# Interface variants of a minibinder against a GntR C-terminal domain protein

The target was a GntR C-terminal domain-containing protein.

Target sequence: MFNEQVRAILGARALLDDNDPRIESKWEELTEILSRDENLTLGFIQVCTKTELMFLSEVFEEIAYNLQSKRYIELLYSLDKRYPDLDLKRHIEVAESYMD

Starting minibinder: MRSEEELREEALRRVREMPHEFRILIYLQLKGIVRKKAGEEAVKLLKTFIPGKGKPSEIEYFREILEEAGVDEEDIELYLAFLEYVIERKAKFQ

All structures and binding effects described here were predicted by computation, and none was measured.

## The binder's side chains facing target Trp27 and the Asn19 loop

The first variant, I50M with F93Q, was less likely to bind than the start, by the model. Binder Ile50 had rested against target Glu24 and Trp27, and binder Phe93 against target Asn19 and Pro21. The variant could not be placed reliably, so its contacts were unknown. A more flexible methionine or a polar glutamine may have covered these surfaces less well.

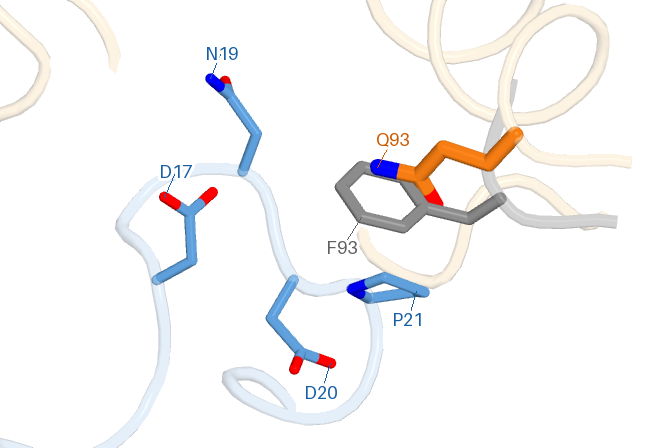
F93Q laid onto the earlier design's pose, with the old side chain in gray, the new one in orange, and target Asp17, Asn19, Asp20 and Pro21 in blue. In every panel, a dashed line is a polar contact in that particular model; only those that persist from model to model count as bonds in the text.

H20R with I24R also lowered the modelled likelihood of binding. Binder His20 had hydrogen-bonded to target Arg13 and the Asp18 backbone, while binder Ile24 lay against target Trp27 and Glu58. No dependable complex emerged. Despite the nearby acids, the long arginines may have been hard to accommodate, or repelled by target Arg13.

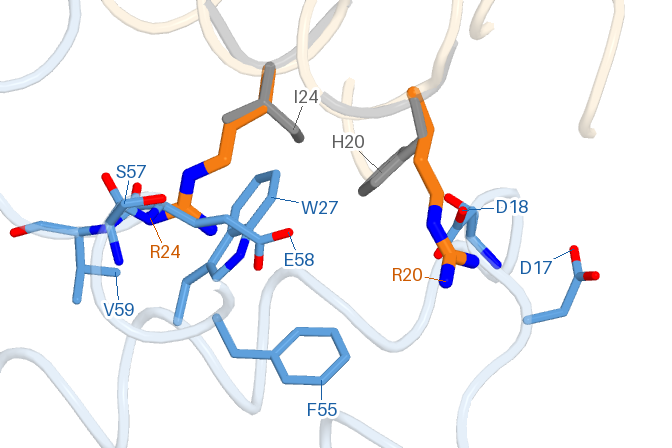
H20R and I24R overlaid on the earlier pose, near target Asp18, Trp27 and Glu58.

Pairing G32V with F93K made predicted binding less likely. The backbone of binder Gly32 had hydrogen-bonded to target Tyr98, and the new arrangement was uncertain. Valine brought a branch close to that backbone, while lysine removed the binder's ring beside target Pro21. Either could have been responsible.

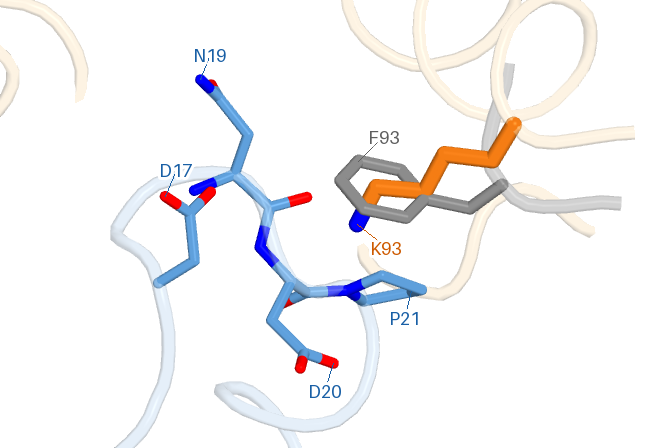
F93K superimposed on the earlier pose, beside target Asp17, Asn19, Asp20 and Pro21.

The model rated L28F, K47H and F93V together as less likely to bind, leaving the start as the incumbent. Binder Leu28 had touched target Glu61, and binder Lys47 had formed a salt bridge with target Glu62. With no trustworthy geometry, the possible causes included extra bulk at binder position 28, a mostly neutral histidine at 47 and a shorter reach at 93.

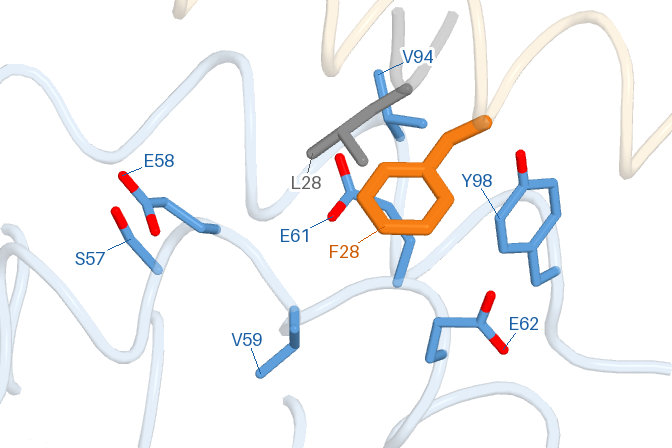
L28F among target Glu58, Glu61, Glu62, Val94 and Tyr98.

With E21Q and R89E, the design was far more likely to bind, by the model, and became the incumbent. Binder residue 21 only grazed target His91 before and after. Binder Arg89 had hydrogen-bonded to the backbone of target Asn19, and Glu89 bonded to that asparagine too. Binder Lys90 now reached the Asn19 backbone and Pro21 of the target, although binder His20 lost its bond to the target Asp18 backbone.

This target loop carries Asp17, Asp18 and Asp20, so simple charge matching would not have suggested a glutamate. Removing the arginine may have made room for the neighbouring lysine, but neither replacement was tested alone.

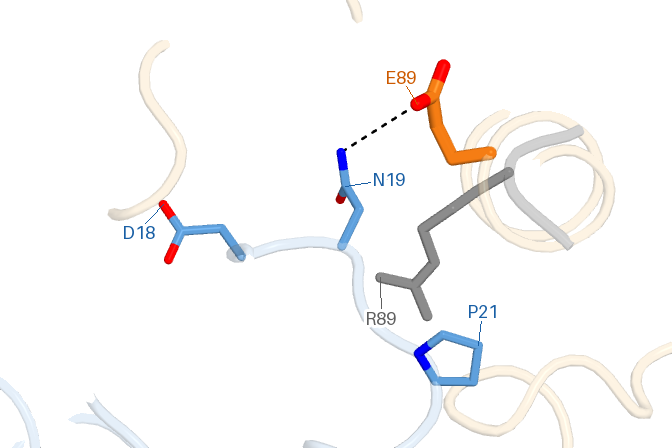
R89E beside target Asp18, Asn19 and Pro21.

## The length of binder helix 2 and its neighbours

H20Y with G32L left the predicted chance of binding about the same, and neither was kept. Binder Tyr20 retained histidine's contact with target Asp18 and hydrogen bond to Glu58, and also bonded to target Arg13. Binder Leu32 preserved the backbone bond to target Tyr98 and leaned against that residue. The larger side chains appeared to fit, but their added contacts brought no net benefit.

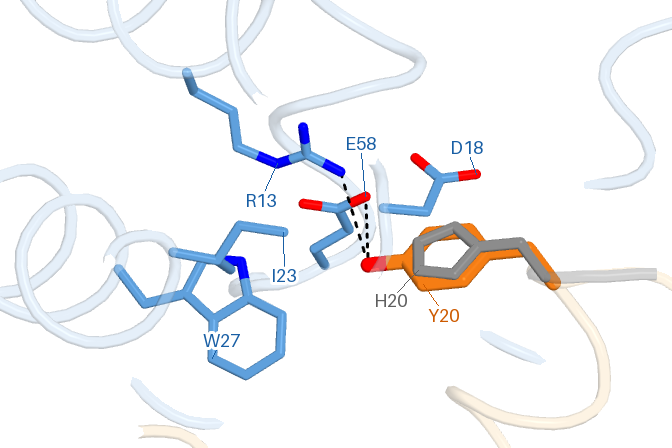
H20Y with target Arg13, Asp18, Trp27 and Glu58.

Binding became far less likely in the model with R35A and F93Q. In the incumbent, binder Arg35 paired with target Glu62 and lay against Tyr65, while binder Phe93 covered target Asp17, Asn19, Asp20 and Pro21. The variant had no well-defined placement. Alanine cannot form a salt bridge and glutamine lacks an aromatic face, so separate parts of the interface may have weakened together.

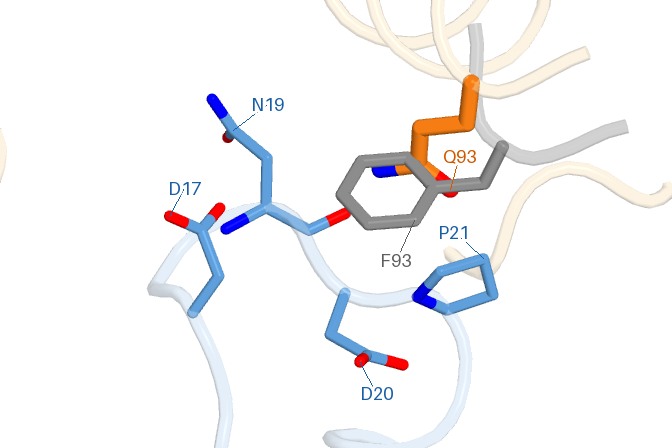
F93Q laid onto the earlier pose, against target Asp17, Asn19, Asp20 and Pro21.

A variant carrying H20K, L25S and L28H was much less likely to bind, according to the model. Binder Leu25 had nestled against target Arg90 and His91. Binder Leu28 had met target Glu61 and Tyr98, and binder His20 had engaged target Asp18 and Glu58. The new contacts could not be established. Lost nonpolar surface on helix 2 was one plausible cause, inseparable from the effect of the added lysine.

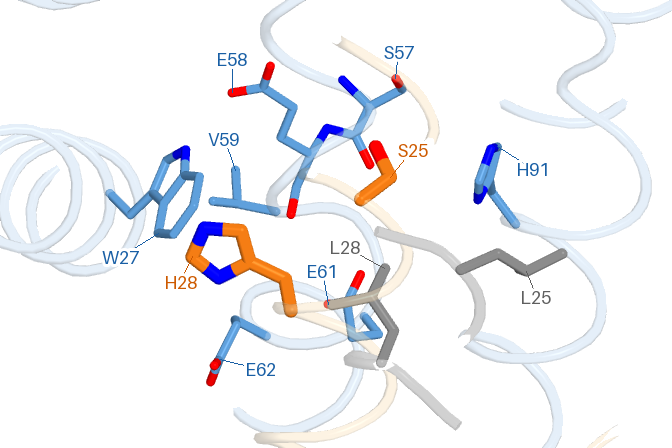
L28H and L25S near target Trp27, Glu58, Glu61 and His91.

L25K combined with K90Y sharply reduced the computed likelihood of binding. No convincing bound arrangement was found. Lysine at binder position 25 would have put positive charge near target Arg90, where leucine had offered a neutral surface. Tyrosine at binder position 90 may also have failed to reproduce lysine's bond to the target Asn19 backbone.

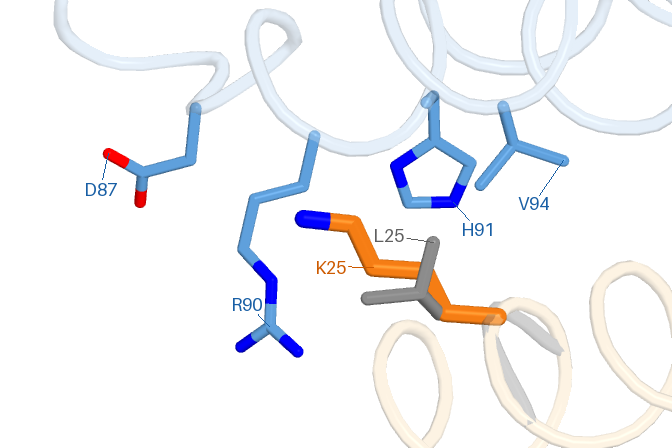
L25K overlaid on the earlier pose, facing target Asp87, Arg90, His91 and Val94.

## Around target Glu62, Arg90 and Tyr98

F22D, K31M and P51A together made the design more likely to bind, by the model, and all were carried forward. Binder Phe22 had lacked a consistent partner, whereas Asp22 formed a salt bridge with target Arg90. Binder Met31 gave up lysine's salt bridges with target Glu61 and Glu62, resting instead against Glu62 and Tyr98. Binder Ala51 touched target Glu24, as proline had.

Elsewhere, binder Gln21 and Ile24 gained contacts with target His91, and binder Lys90 bonded to the target Asp20 backbone. Exposed salt bridges compete with water, which may explain why those of binder Lys31 were dispensable, though the gain belonged to the combination.

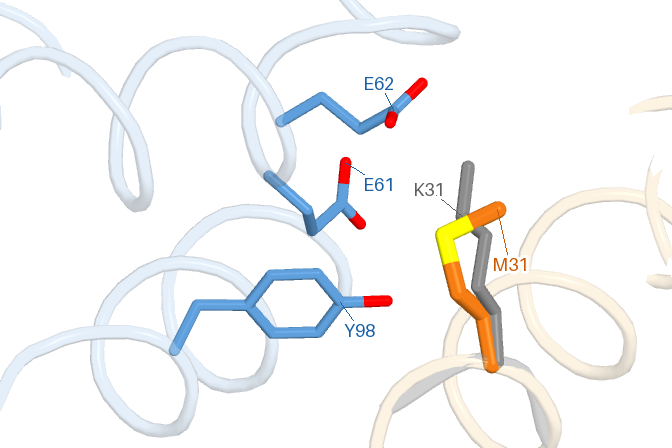
K31M next to target Glu61, Glu62 and Tyr98.

The prediction for R35D with I50Y was a design far less likely to bind. Its position on the target was unresolved. Aspartate put a negative charge where binder Arg35 had paired with target Glu62, probably turning attraction into repulsion. Tyrosine may also have been too large for the place binder Ile50 occupied against target Glu24 and Trp27.

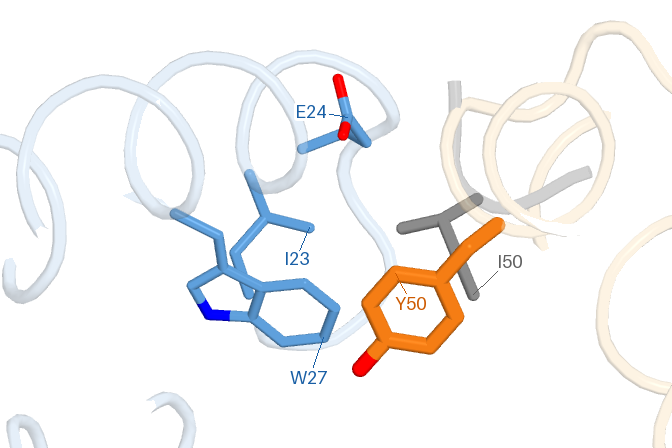
I50Y superimposed on the earlier pose, by target Ile23, Glu24 and Trp27.

D22Q and G32I made binding much less likely in the model. Binder Gln22 only brushed target Arg90, without the salt bridge. Binder Ile32 kept the backbone bond to target Tyr98 and pressed against that residue. Binder Arg35 gained a hydrogen bond to the same tyrosine, but binder Leu28 lost its own, and binder Glu40 lost its bond to target Tyr65. Like valine, isoleucine branches close to the backbone and may have disturbed this end of the helix, although its effect was not isolated.

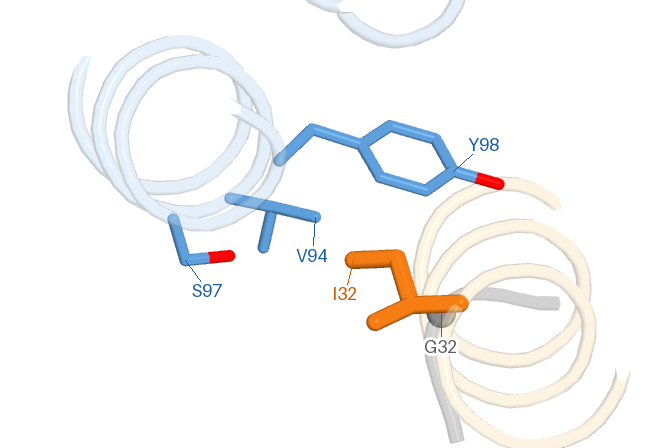
G32I alongside target Val94, Ser97 and Tyr98.

For K47M with E89D, the modelled chance of binding fell steeply. The complex was too uncertain to read. Methionine could not maintain the salt bridge from binder Lys47 to target Glu62. Aspartate kept the charge of binder Glu89 but, being shorter, may not have reached target Asn19.

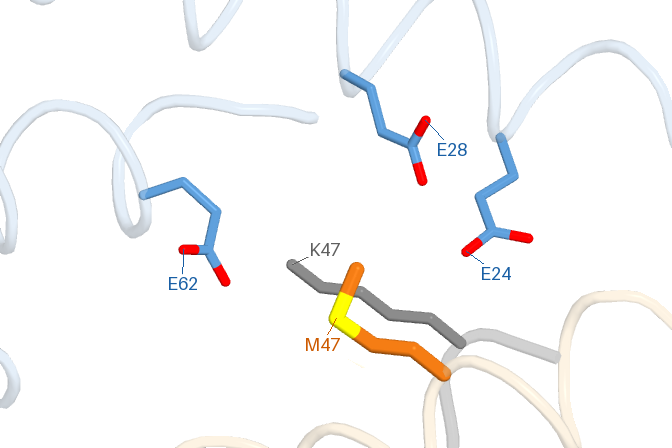
K47M with target Glu24, Glu28 and Glu62.

D22S with L28S was more likely to bind, by the model, and took over as the incumbent. Binder Ser22 had no lasting target contact, so the salt bridge to target Arg90 was evidently not essential. Binder Ser28 kept leucine's contact with target Glu61 and its backbone bond to target Tyr98, and added a hydrogen bond to Glu61. Binder Met31 traded target Tyr98 for Glu61, and binder Ile24 lost touch with target His91. A small hydroxyl plausibly suited the carboxylate better than leucine did, but the two serines were only assessed together.

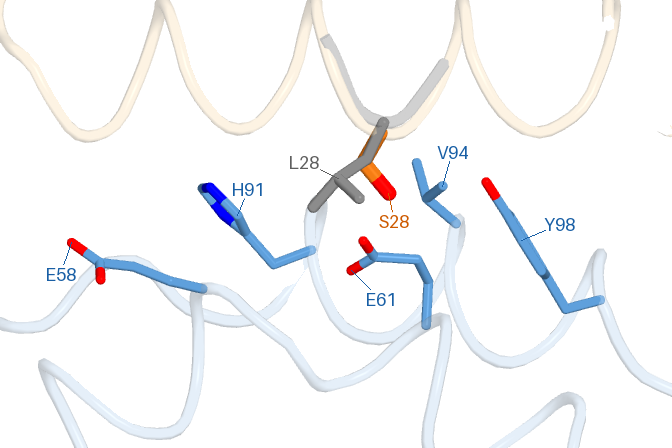
L28S amid target Glu58, Glu61, His91, Val94 and Tyr98.

## Target Glu58, Glu61 and the flanking contacts

The model judged I24L with K90L less likely to bind. Binder Leu24 met target Trp27 and Glu58, as isoleucine had. Binder Leu90 still touched target Asn19 and Pro21 but lost lysine's hydrogen bonds to the Asn19 and Asp20 backbone. Bonds from binder His20 to target Arg13 and Glu58, and from binder Tyr85 to target Asn19, also disappeared. This suggested that nonpolar contact alone did not make up for the polar network.

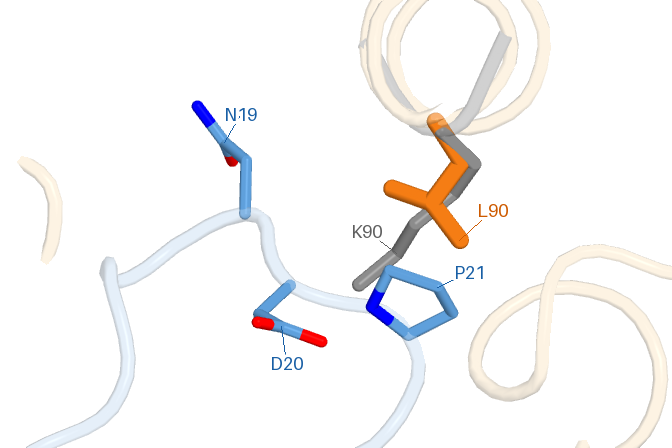
K90L against target Asn19, Asp20 and Pro21.

Q21M with I24N was about as likely to bind as the incumbent, by the model, and was not retained. Binder Met21 kept its contacts with target His91 but lost glutamine's bonds to the backbone of target Leu86 and Asp87. Binder Asn24 exchanged isoleucine's packing against target Trp27 and Glu58 for a hydrogen bond to Glu58, and binder Gln29 reached target Val94. The gains and losses may have cancelled.

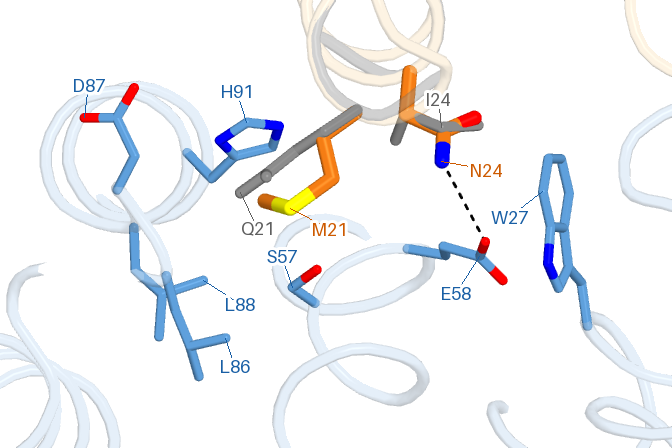
Q21M and I24N with target Trp27, Glu58, Leu86, Asp87 and His91.

With S28L and R35K, predicted binding was far less likely. Restoring binder Leu28 removed the hydrogen bond to target Glu61. Binder Lys35 lay against target Tyr98, without arginine's salt bridge to target Glu62 or its contact with Tyr65. Binder Met31 also left target Glu61, and binder Gln21 gained a bond to target Ser57 while losing its Leu86 bond and His91 packing. Positive charge alone seemed not to replace arginine's reach and flat guanidinium group, though the loss of serine may have contributed.

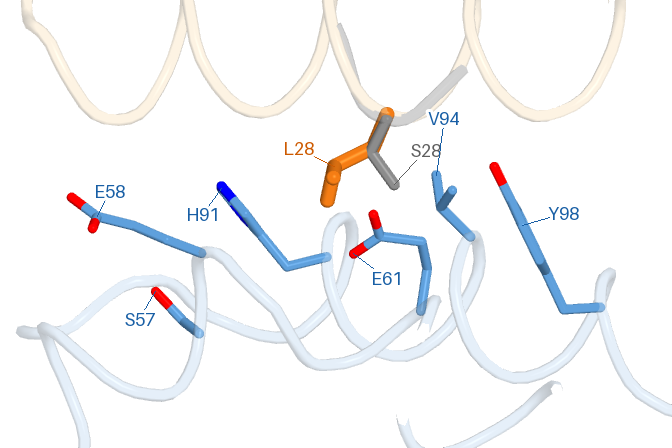
S28L near target Glu58, Glu61, His91 and Tyr98.

I24W, R35P and K90R together left the design much less likely to bind in the model. No credible placement was obtained. Tryptophan may have crowded target Trp27 and Glu58, while proline removed the side chain that paired with target Glu62 and could have distorted binder helix 2. Whether arginine could preserve the loop contacts of binder Lys90 remained unknown.

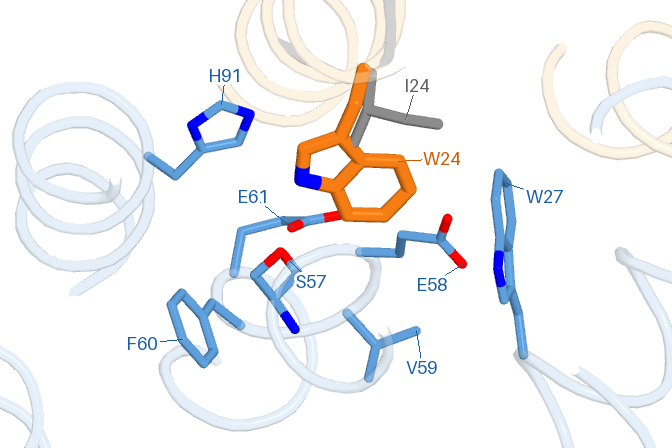
I24W laid onto the earlier pose, among target Trp27, Glu58, Glu61 and His91.

## The whole interface

The best design overall was the incumbent produced by D22S and L28S. It differed from the start by E21Q, F22S, L28S, K31M, P51A and R89E. By the model it was far more likely to bind than the start, and its interface was predicted with confidence.

Final sequence: MRSEEELREEALRRVREMPHQSRILIYSQLMGIVRKKAGEEAVKLLKTFIAGKGKPSEIEYFREILEEAGVDEEDIELYLAFLEYVIEEKAKFQ

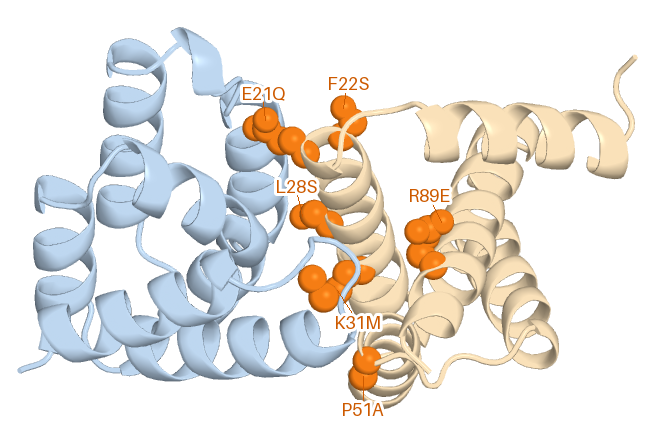
The final complex, with the target in pale blue, the binder in pale orange and the side chains that differ from the start as orange spheres.

Because replacements always came in groups, the preferences at single positions were inferences. Along the target's acidic helix, the predictions favored a small hydrogen-bond donor, binder Ser28, facing target Glu61, with neutral Met31 nearby on the binder. Binder Arg35 and Lys47 paired with target Glu62, and every variant that changed either was predicted less likely to bind.

At the target's Asn19 loop, the predictions favored hydrogen bonds from binder Tyr85, Glu89 and Lys90, with the aromatic cover of Phe93. They also favored aliphatic side chains at binder Leu25, against target Arg90 and His91, and at binder Ile50, against target Glu24 and Trp27. Binder His20, Gln21, Ile24 and Gly32 contributed contacts but allowed some latitude, accepting tyrosine, methionine, asparagine and leucine respectively in paired replacements. Binder position 22 did not need a target partner.

The predictions disfavored combinations that put very large side chains at binder position 24, polar ones at 25, beta-branched ones at 32 or nonaromatic ones at 93, or that replaced binder Lys90. Even replacements that preserved charge, at binder positions 35 and 89, appeared only in variants far less likely to bind by the model, suggesting that side-chain length and shape mattered alongside charge.